User: The target is a plasmid stabilization protein from Betaproteobacteria.

Target sequence: MPSIKYSAQAIADLKRLHDFLATLDKDVAKRAVSVIRDALQKIAIMPERFRPVEDKMYHREVIIDFGSSGYIARFRHVSNGDITIARIKHQKEDDFR

Starting antibody Fv, numbered sequentially along each chain: VH: QVQLQQPGAELVKPGASVKMSCKASGYTFTDHDMTWVKQRPGQGLEWIGDIIPRYGKGNYNEKFKSKATLTVDTSSSTAYMQLRSLTSEDSAVYYCARDEWLDPKGSTGMDYWGQGTSVTVSS VL: DIVLTQSPVSLAVSLGQRATISCRASESLYDSQVNYLYWYQQKPGQAPKLLIYRATSLQSGIPARFSGSGSRTDFTLTIHPVEADDVATYYCQQDLKTPDTFGGGTKLEIK

Predicted starting complex, target first:
Amino acid sequence: MPSIKYSAQAIADLKRLHDFLATLDKDVAKRAVSVIRDALQKIAIMPERFRPVEDKMYHREVIIDFGSSGYIARFRHVSNGDITIARIKHQKEDDFR
Amino acid sequence: QVQLQQPGAELVKPGASVKMSCKASGYTFTDHDMTWVKQRPGQGLEWIGDIIPRYGKGNYNEKFKSKATLTVDTSSSTAYMQLRSLTSEDSAVYYCARDEWLDPKGSTGMDYWGQGTSVTVSS
Amino acid sequence: DIVLTQSPVSLAVSLGQRATISCRASESLYDSQVNYLYWYQQKPGQAPKLLIYRATSLQSGIPARFSGSGSRTDFTLTIHPVEADDVATYYCQQDLKTPDTFGGGTKLEIK
Repeated sequence: MPSIKYSAQAIADLKRLHDFLATLDKDVAKRAVSVIRDALQKIAIMPERFRPVEDKMYHREVIIDFGSSGYIARFRHVSNGDITIARIKHQKEDDFR
Repeated sequence: QVQLQQPGAELVKPGASVKMSCKASGYTFTDHDMTWVKQRPGQGLEWIGDIIPRYGKGNYNEKFKSKATLTVDTSSSTAYMQLRSLTSEDSAVYYCARDEWLDPKGSTGMDYWGQGTSVTVSS
Repeated sequence: DIVLTQSPVSLAVSLGQRATISCRASESLYDSQVNYLYWYQQKPGQAPKLLIYRATSLQSGIPARFSGSGSRTDFTLTIHPVEADDVATYYCQQDLKTPDTFGGGTKLEIK
């Protein structure tokens, strides 16, 4: 299976998402990060099953459930290559920036 | 180089308050949480709480919630802890430590520590 | 609160031999493929120093003679071979659930 790497922007996204929840409940924030990490590790199992991103070559999206909403992650995968997590956002955020 | 600079010693009277600093350098202050730990002479380590510098929000061990207040000044990359209503039980070394959690595989623990501030409460 | 019980309270080991320090958690520290257990070394008059994170991962700059093993509730720090510089007190710590907690410490001496 391909390995999974996080881009610098994805790490910053994860910190931002964690910190928002941690202002409310530190243990909830830790659980959210764990759920995101688990979902992203499973991308390596048949990465092609995930929806392609229009107009971004080799990019796909995964939807990650958490509580009443969730997160969306974008990753890049070239056939036989590693997976790079490019961006992560909360479903209620307007757009990837 | 990552450094956390703390004052070495504070001598204070019972019933007073003390505010100690932890000045960070060598990394982006808002990228890491700051944790505070107490150690009485000859005893183990106790977690007081941590603070999220970007939001200035502290998370506290219930045991210390009425004793300690954690704050930050992001413009000077400095974390502060104030202890109030001091008693002899508060005589201890107080450490600040950087909490590294940016690893995609989870927290990596408190990777850099200050030298500690020795607080002595005496009349 | 999650209680961490270290054993032994102290031990004396000959230079070049193996030191083994145990940490037992009152509940599992395993969640989402991670054991939230850390080992620190503290020499007299110094701040603690991170040795092992997530139960088994060696911190950068720490000699390979330190190793961590175990999972869930039973964890072990191993030092082999023991050197004179290893005289210190060793603490385990968890950060799975608030409040973070430490073990009571294990003092290592050279005999």

Every structure and outcome here comes from computational prediction, not from a laboratory measurement.

Round 1 changes G to Y at VH position 106. Is this a worse binder than the starting template?

Model: Yes, it is predicted to bind worse. VH G106, in CDR-H3, only grazes target R37, and the tyrosine finds no stable partner. VL D31 and VL Y36 lose their hydrogen bonds to target S34 and R37, while VL R54 comes near the like-charged R37. The bulky ring may disturb the neighboring loops. The template stays.

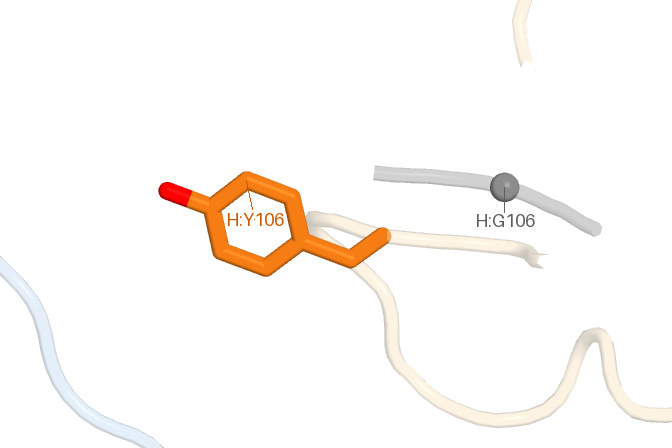
G to Y at VH 106, with the old binder overlaid on the new pose, old side chain gray and new orange; target residues, blue in close-ups, are too distant to appear. The close-ups each come from a single predicted structure, whose polar contacts are dashed; the discussion ignores those that don't recur across predictions.

User: Does K to Y at VH position 105 improve binding?

Model: Yes, the predicted improvement is large. The lysine hardly reaches target R37, whereas the tyrosine packs against it. The likely benefit is that an uncharged surface, which can lie along the arginine, replaces a positive charge near it. This becomes the template.

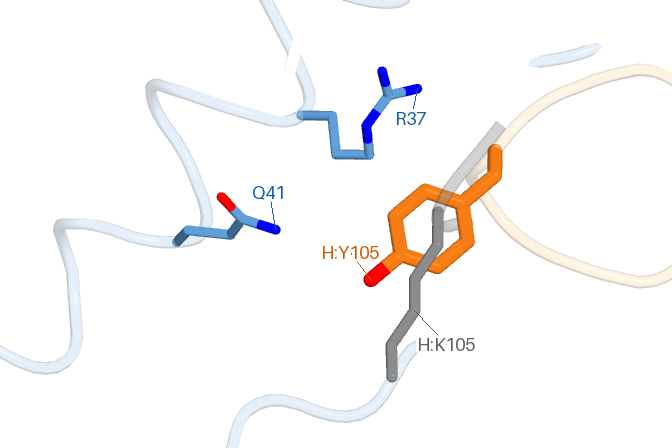
K to Y at VH 105, with target R37 and Q41.

User: How would binding shift with L to R at VL position 96?

Model: It would probably not shift. Either residue at this CDR-L3 position only brushes target D27 and K30. VL S32 gains packing on target S34, and VL Y36 on target K30, without a clear benefit. The mutation is not kept in this round.

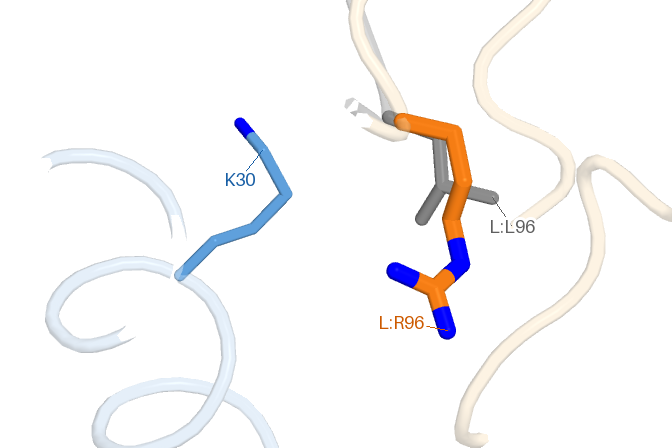
L to R at VL 96, with target K30.

User: Take P to E at VH position 104 together with L to R at VL position 96. Does that retain, exceed or fall short of the template's binding?

Model: It exceeds it in the prediction. VH E104 keeps the proline's packing on target Y6 and backbone hydrogen bond to target R37, and adds packing on R37. VH K57 gains a hydrogen bond to the backbone of target T23, while VL R96 stays peripheral. Since the arginine alone changed little, the glutamate probably supplies the gain. Both mutations enter the template.

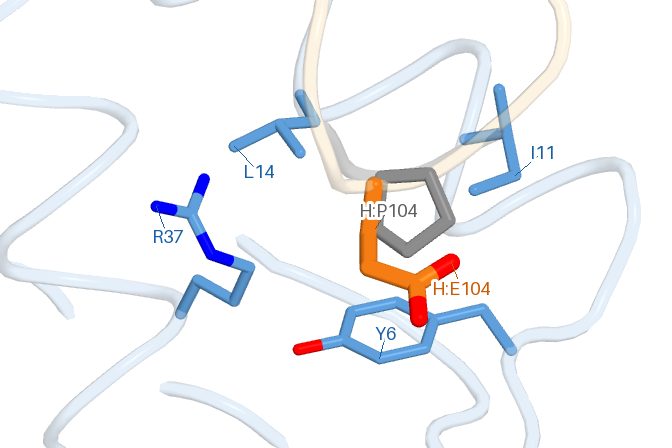
P to E at VH 104, with target Y6, I11, L14 and R37.

User: Would D to S at VH position 33, plus R to L at VL position 96, beat the template?

Model: Probably not; they are predicted to be even. VH D33, in CDR-H1, forms a salt bridge with target K15 but also sits near the negative target D19. Serine gives up both attraction and repulsion, which may cancel, and the backbone of VH D31 gains a hydrogen bond to K15. VL 96 remains marginal. Neither mutation is kept.

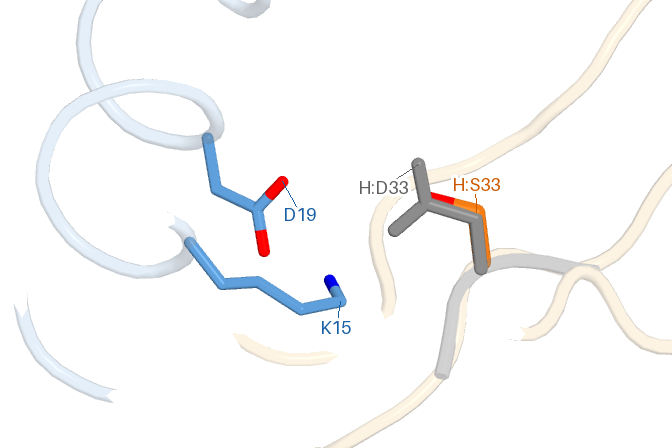
D to S at VH 33, with target K15 and D19.

User: With E to P at VH position 104 and Q to T at VL position 33, is the antibody going to bind worse?

Model: Yes, worse, according to the prediction. The proline packs on target Y6 and I11 but loses the glutamate's contacts with target R37. In CDR-L1, the shorter threonine loses glutamine's hydrogen bond to target Q41, and VL S32 loses its hydrogen bonds to R37. A looser hold on R37 is a plausible cause, though either mutation could contribute. The template stands.

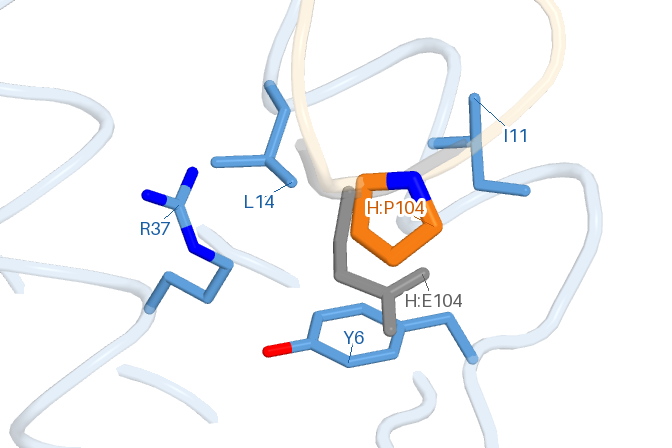
E to P at VH 104, with target Y6, I11, L14 and R37.

User: Does Y to D at VL position 36 make a worse binder?

Model: No, predicted binding is about the same. The tyrosine packs against target K30; the aspartate forms a salt bridge with it, as VL D95 now does too. Charge pairing may simply compensate for the lost ring, since burying charges costs them favorable contact with water. The template keeps tyrosine.

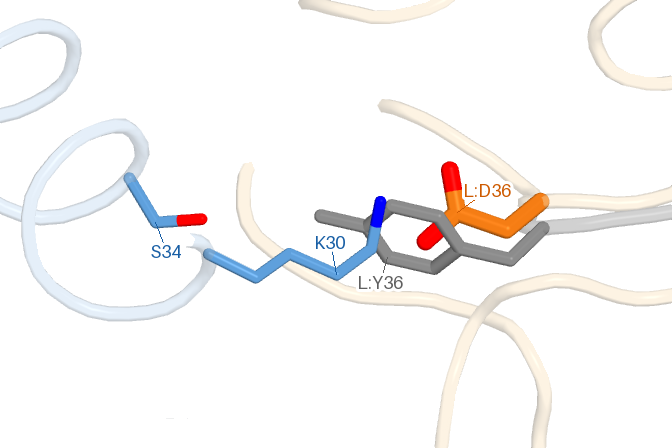
Y to D at VL 36, with target K30 and S34.

User: Is W to H at VH position 101, with D to Q at VL position 31, an improvement?

Model: No, it is predicted to be a large regression. VH W101 packs across target L14, K15, H18 and V33, whereas the smaller histidine holds no lasting contact. VL Q31 loses the aspartate's salt bridge with target R31. VH L102 picks up packing on L14 and K15, but VH E104, VH Y105 and VL S32 all lose contacts with target R37. The blame cannot be divided between the mutations, and both are dropped.

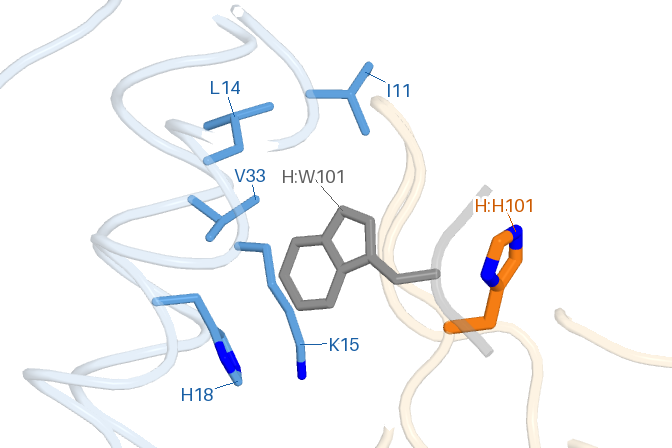
W to H at VH 101, with target I11, L14, K15, H18 and V33.

User: What happens to binding with E to M at VH position 100 and E to Q at VH position 104?

Model: It is expected to stay level. Neither residue at VH 100 engages the target consistently. VH Q104 keeps the packing on target Y6 and the backbone hydrogen bond to target R37, though not the packing on R37. VL S32 gains a hydrogen bond to the backbone of target S34. This suggests that VH 104 need not be negatively charged. The template is unchanged.

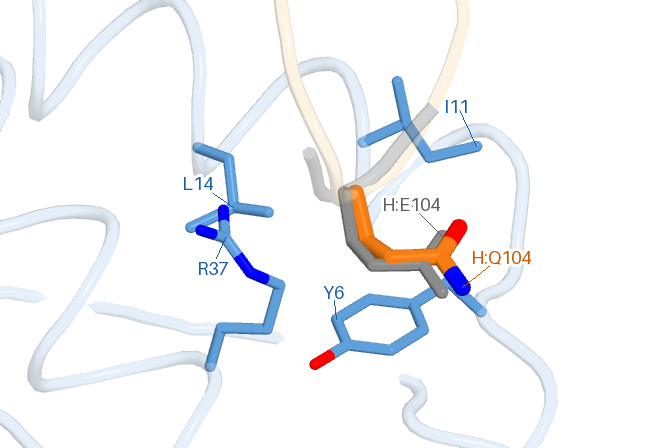
E to Q at VH 104, with target Y6, I11, L14 and R37.

User: Does S to D at VL position 32, with D to M at VL position 95, match, exceed or fall short of the template?

Model: Its predicted binding falls short. VL S32 hydrogen-bonds to both target R37 and D38. Aspartate gains a salt bridge with R37 and contacts with target S34, but puts a negative charge beside D38. VL M95 preserves the backbone hydrogen bond to target K30.

VH Y105 gains a hydrogen bond to target Q41, while VH K57 and VL T98 lose theirs to target T23 and D27. Repulsion and these losses may outweigh the gains, although neither mutation is isolated. Both are left out.

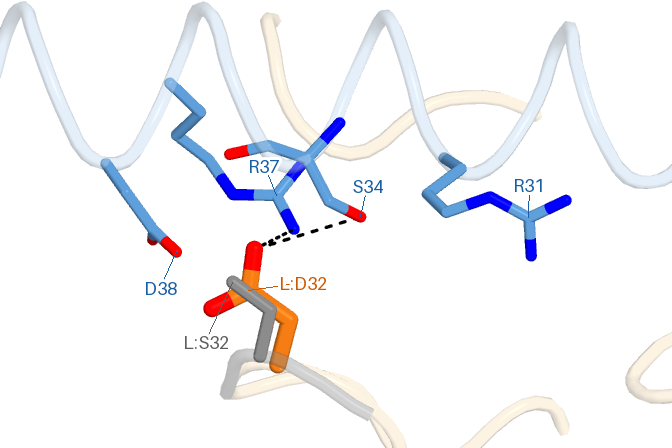
S to D at VL 32, with target R31, S34, R37 and D38.

User: Would Y to F at VH position 105 beat the template?

Model: Probably not; the prediction is a tie. Phenylalanine packs on target R37 as tyrosine does, so the hydroxyl appears dispensable. Tyrosine stays.

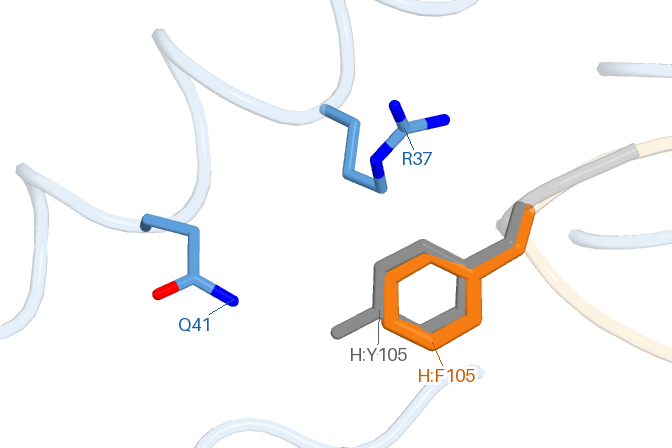
Y to F at VH 105, with target R37 and Q41.

User: Will D to Q at VH position 33, with Y to W at VH position 55, bind worse?

Model: No, about equally, as modelled. VH Q33 loses both the salt bridge with target K15 and the unfavorable approach to target D19. In CDR-H2, tryptophan keeps tyrosine's packing on target F20 and T23, but not on D19. New hydrogen bonds, from the VH D31 backbone to K15 and from VH N59 to the backbone of target A22, may compensate. Neither mutation carries forward.

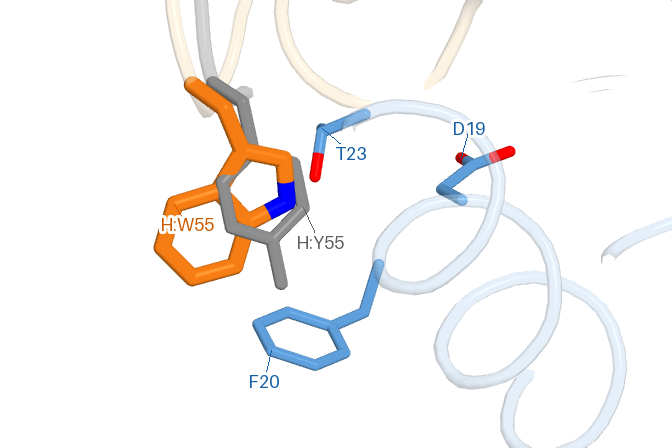
Y to W at VH 55, with target D19, F20 and T23.

User: Is the binder worse after Y to H at VH position 55 and Y to L at VH position 105?

Model: No, its computed binding is similar. Histidine packs on target D19 and T23 but lets go of F20. Leucine still packs on target R37, suggesting that VH 105 needs no aromatic ring. VH W101 loses packing on target V33 and VH E104 on R37, while VL S32 gains a hydrogen bond to the backbone of target S34. The template holds.

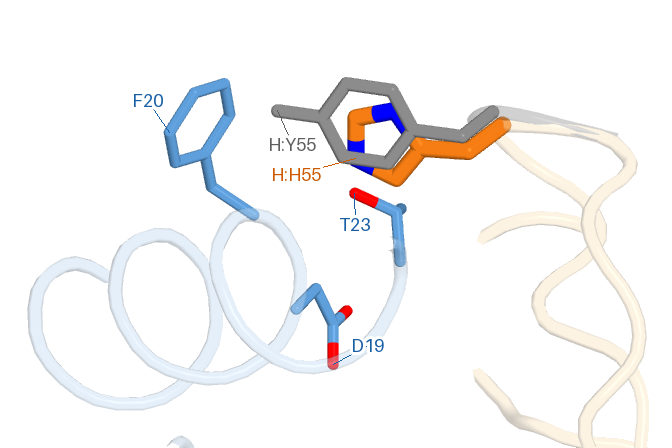
Y to H at VH 55, with target D19, F20 and T23.

User: Does combining Y to F at VH position 105 with Y to D at VL position 36 bring an improvement?

Model: No; predicted binding is neither better nor worse, as with each alone. VH F105 preserves the packing on target R37. VL D36 keeps packing on target K30 and adds a salt bridge, while VL D95 trades its backbone hydrogen bond to K30 for another salt bridge. The pair is not adopted.

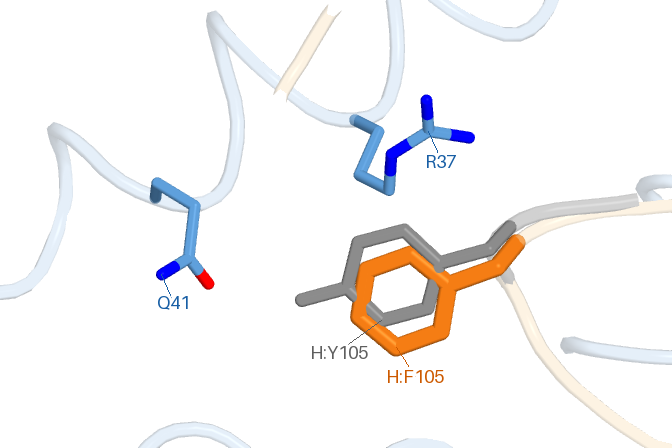
Y to F at VH 105, with target R37 and Q41.

User: How would binding shift with E to R at VH position 104 and D to T at VL position 31?

Model: It would likely weaken sharply. VH R104 still packs on target Y6 and R37 and hydrogen-bonds to the backbone of target I4, but loses the backbone hydrogen bond to R37. VL T31 loses the salt bridge with target R31, and VL S32 loses a hydrogen bond to R37. Both mutations make the binder more positive opposite target arginines, which could explain the drop without showing which matters more. Neither is kept.

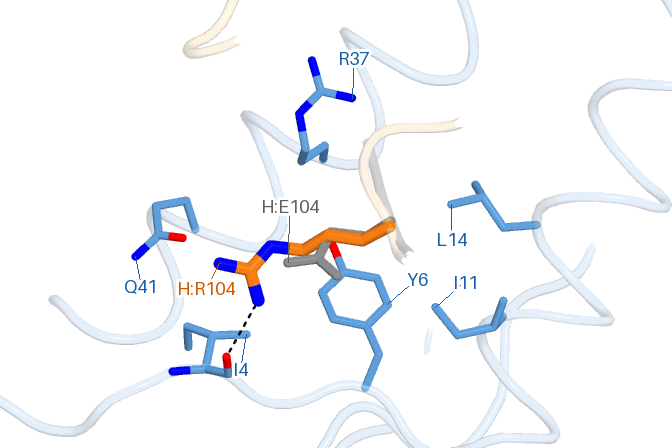
E to R at VH 104, with target I4, Y6, I11, L14, R37 and Q41.

User: Which design is best overall?

Model: The template from round 4, with P to E at VH position 104, K to Y at VH position 105 and L to R at VL position 96. Its interface is confidently modelled, and it is predicted to bind far better than the start.

Final sequence: VH: QVQLQQPGAELVKPGASVKMSCKASGYTFTDHDMTWVKQRPGQGLEWIGDIIPRYGKGNYNEKFKSKATLTVDTSSSTAYMQLRSLTSEDSAVYYCARDEWLDEYGSTGMDYWGQGTSVTVSS VL: DIVLTQSPVSLAVSLGQRATISCRASESLYDSQVNYLYWYQQKPGQAPKLLIYRATSLQSGIPARFSGSGSRTDFTLTIHPVEADDVATYYCQQDRKTPDTFGGGTKLEIK

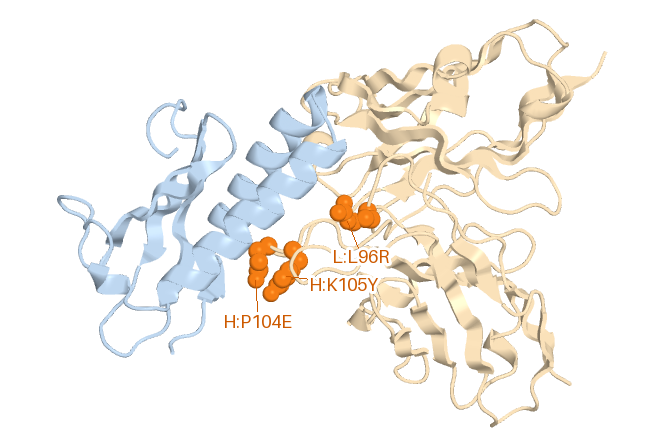
The final complex, target pale blue and binder pale orange, with side chains that differ from the start as orange spheres.

User: What does this target want from a binder?

Model: The predictions favor surrounding target R37, on the largely helical binding face. That means an uncharged packing residue at VH 105 (tyrosine, phenylalanine or leucine), glutamate or glutamine at VH 104, and serine at VL 32, which also suits neighboring target D38.

They also favor keeping VH W101 across the patch around target L14 and H18, VL D31 against target R31, and VL Q33 against target Q41, though these were only changed in pairs. VH 33, VH 55, VL 36 and VL 96 tolerate the alternatives tried.

The features to avoid appear to be a bulky ring at VH 106, positive charge near target R37, and negative charge beside target D38. Extra salt bridges alone do not ensure stronger predicted binding.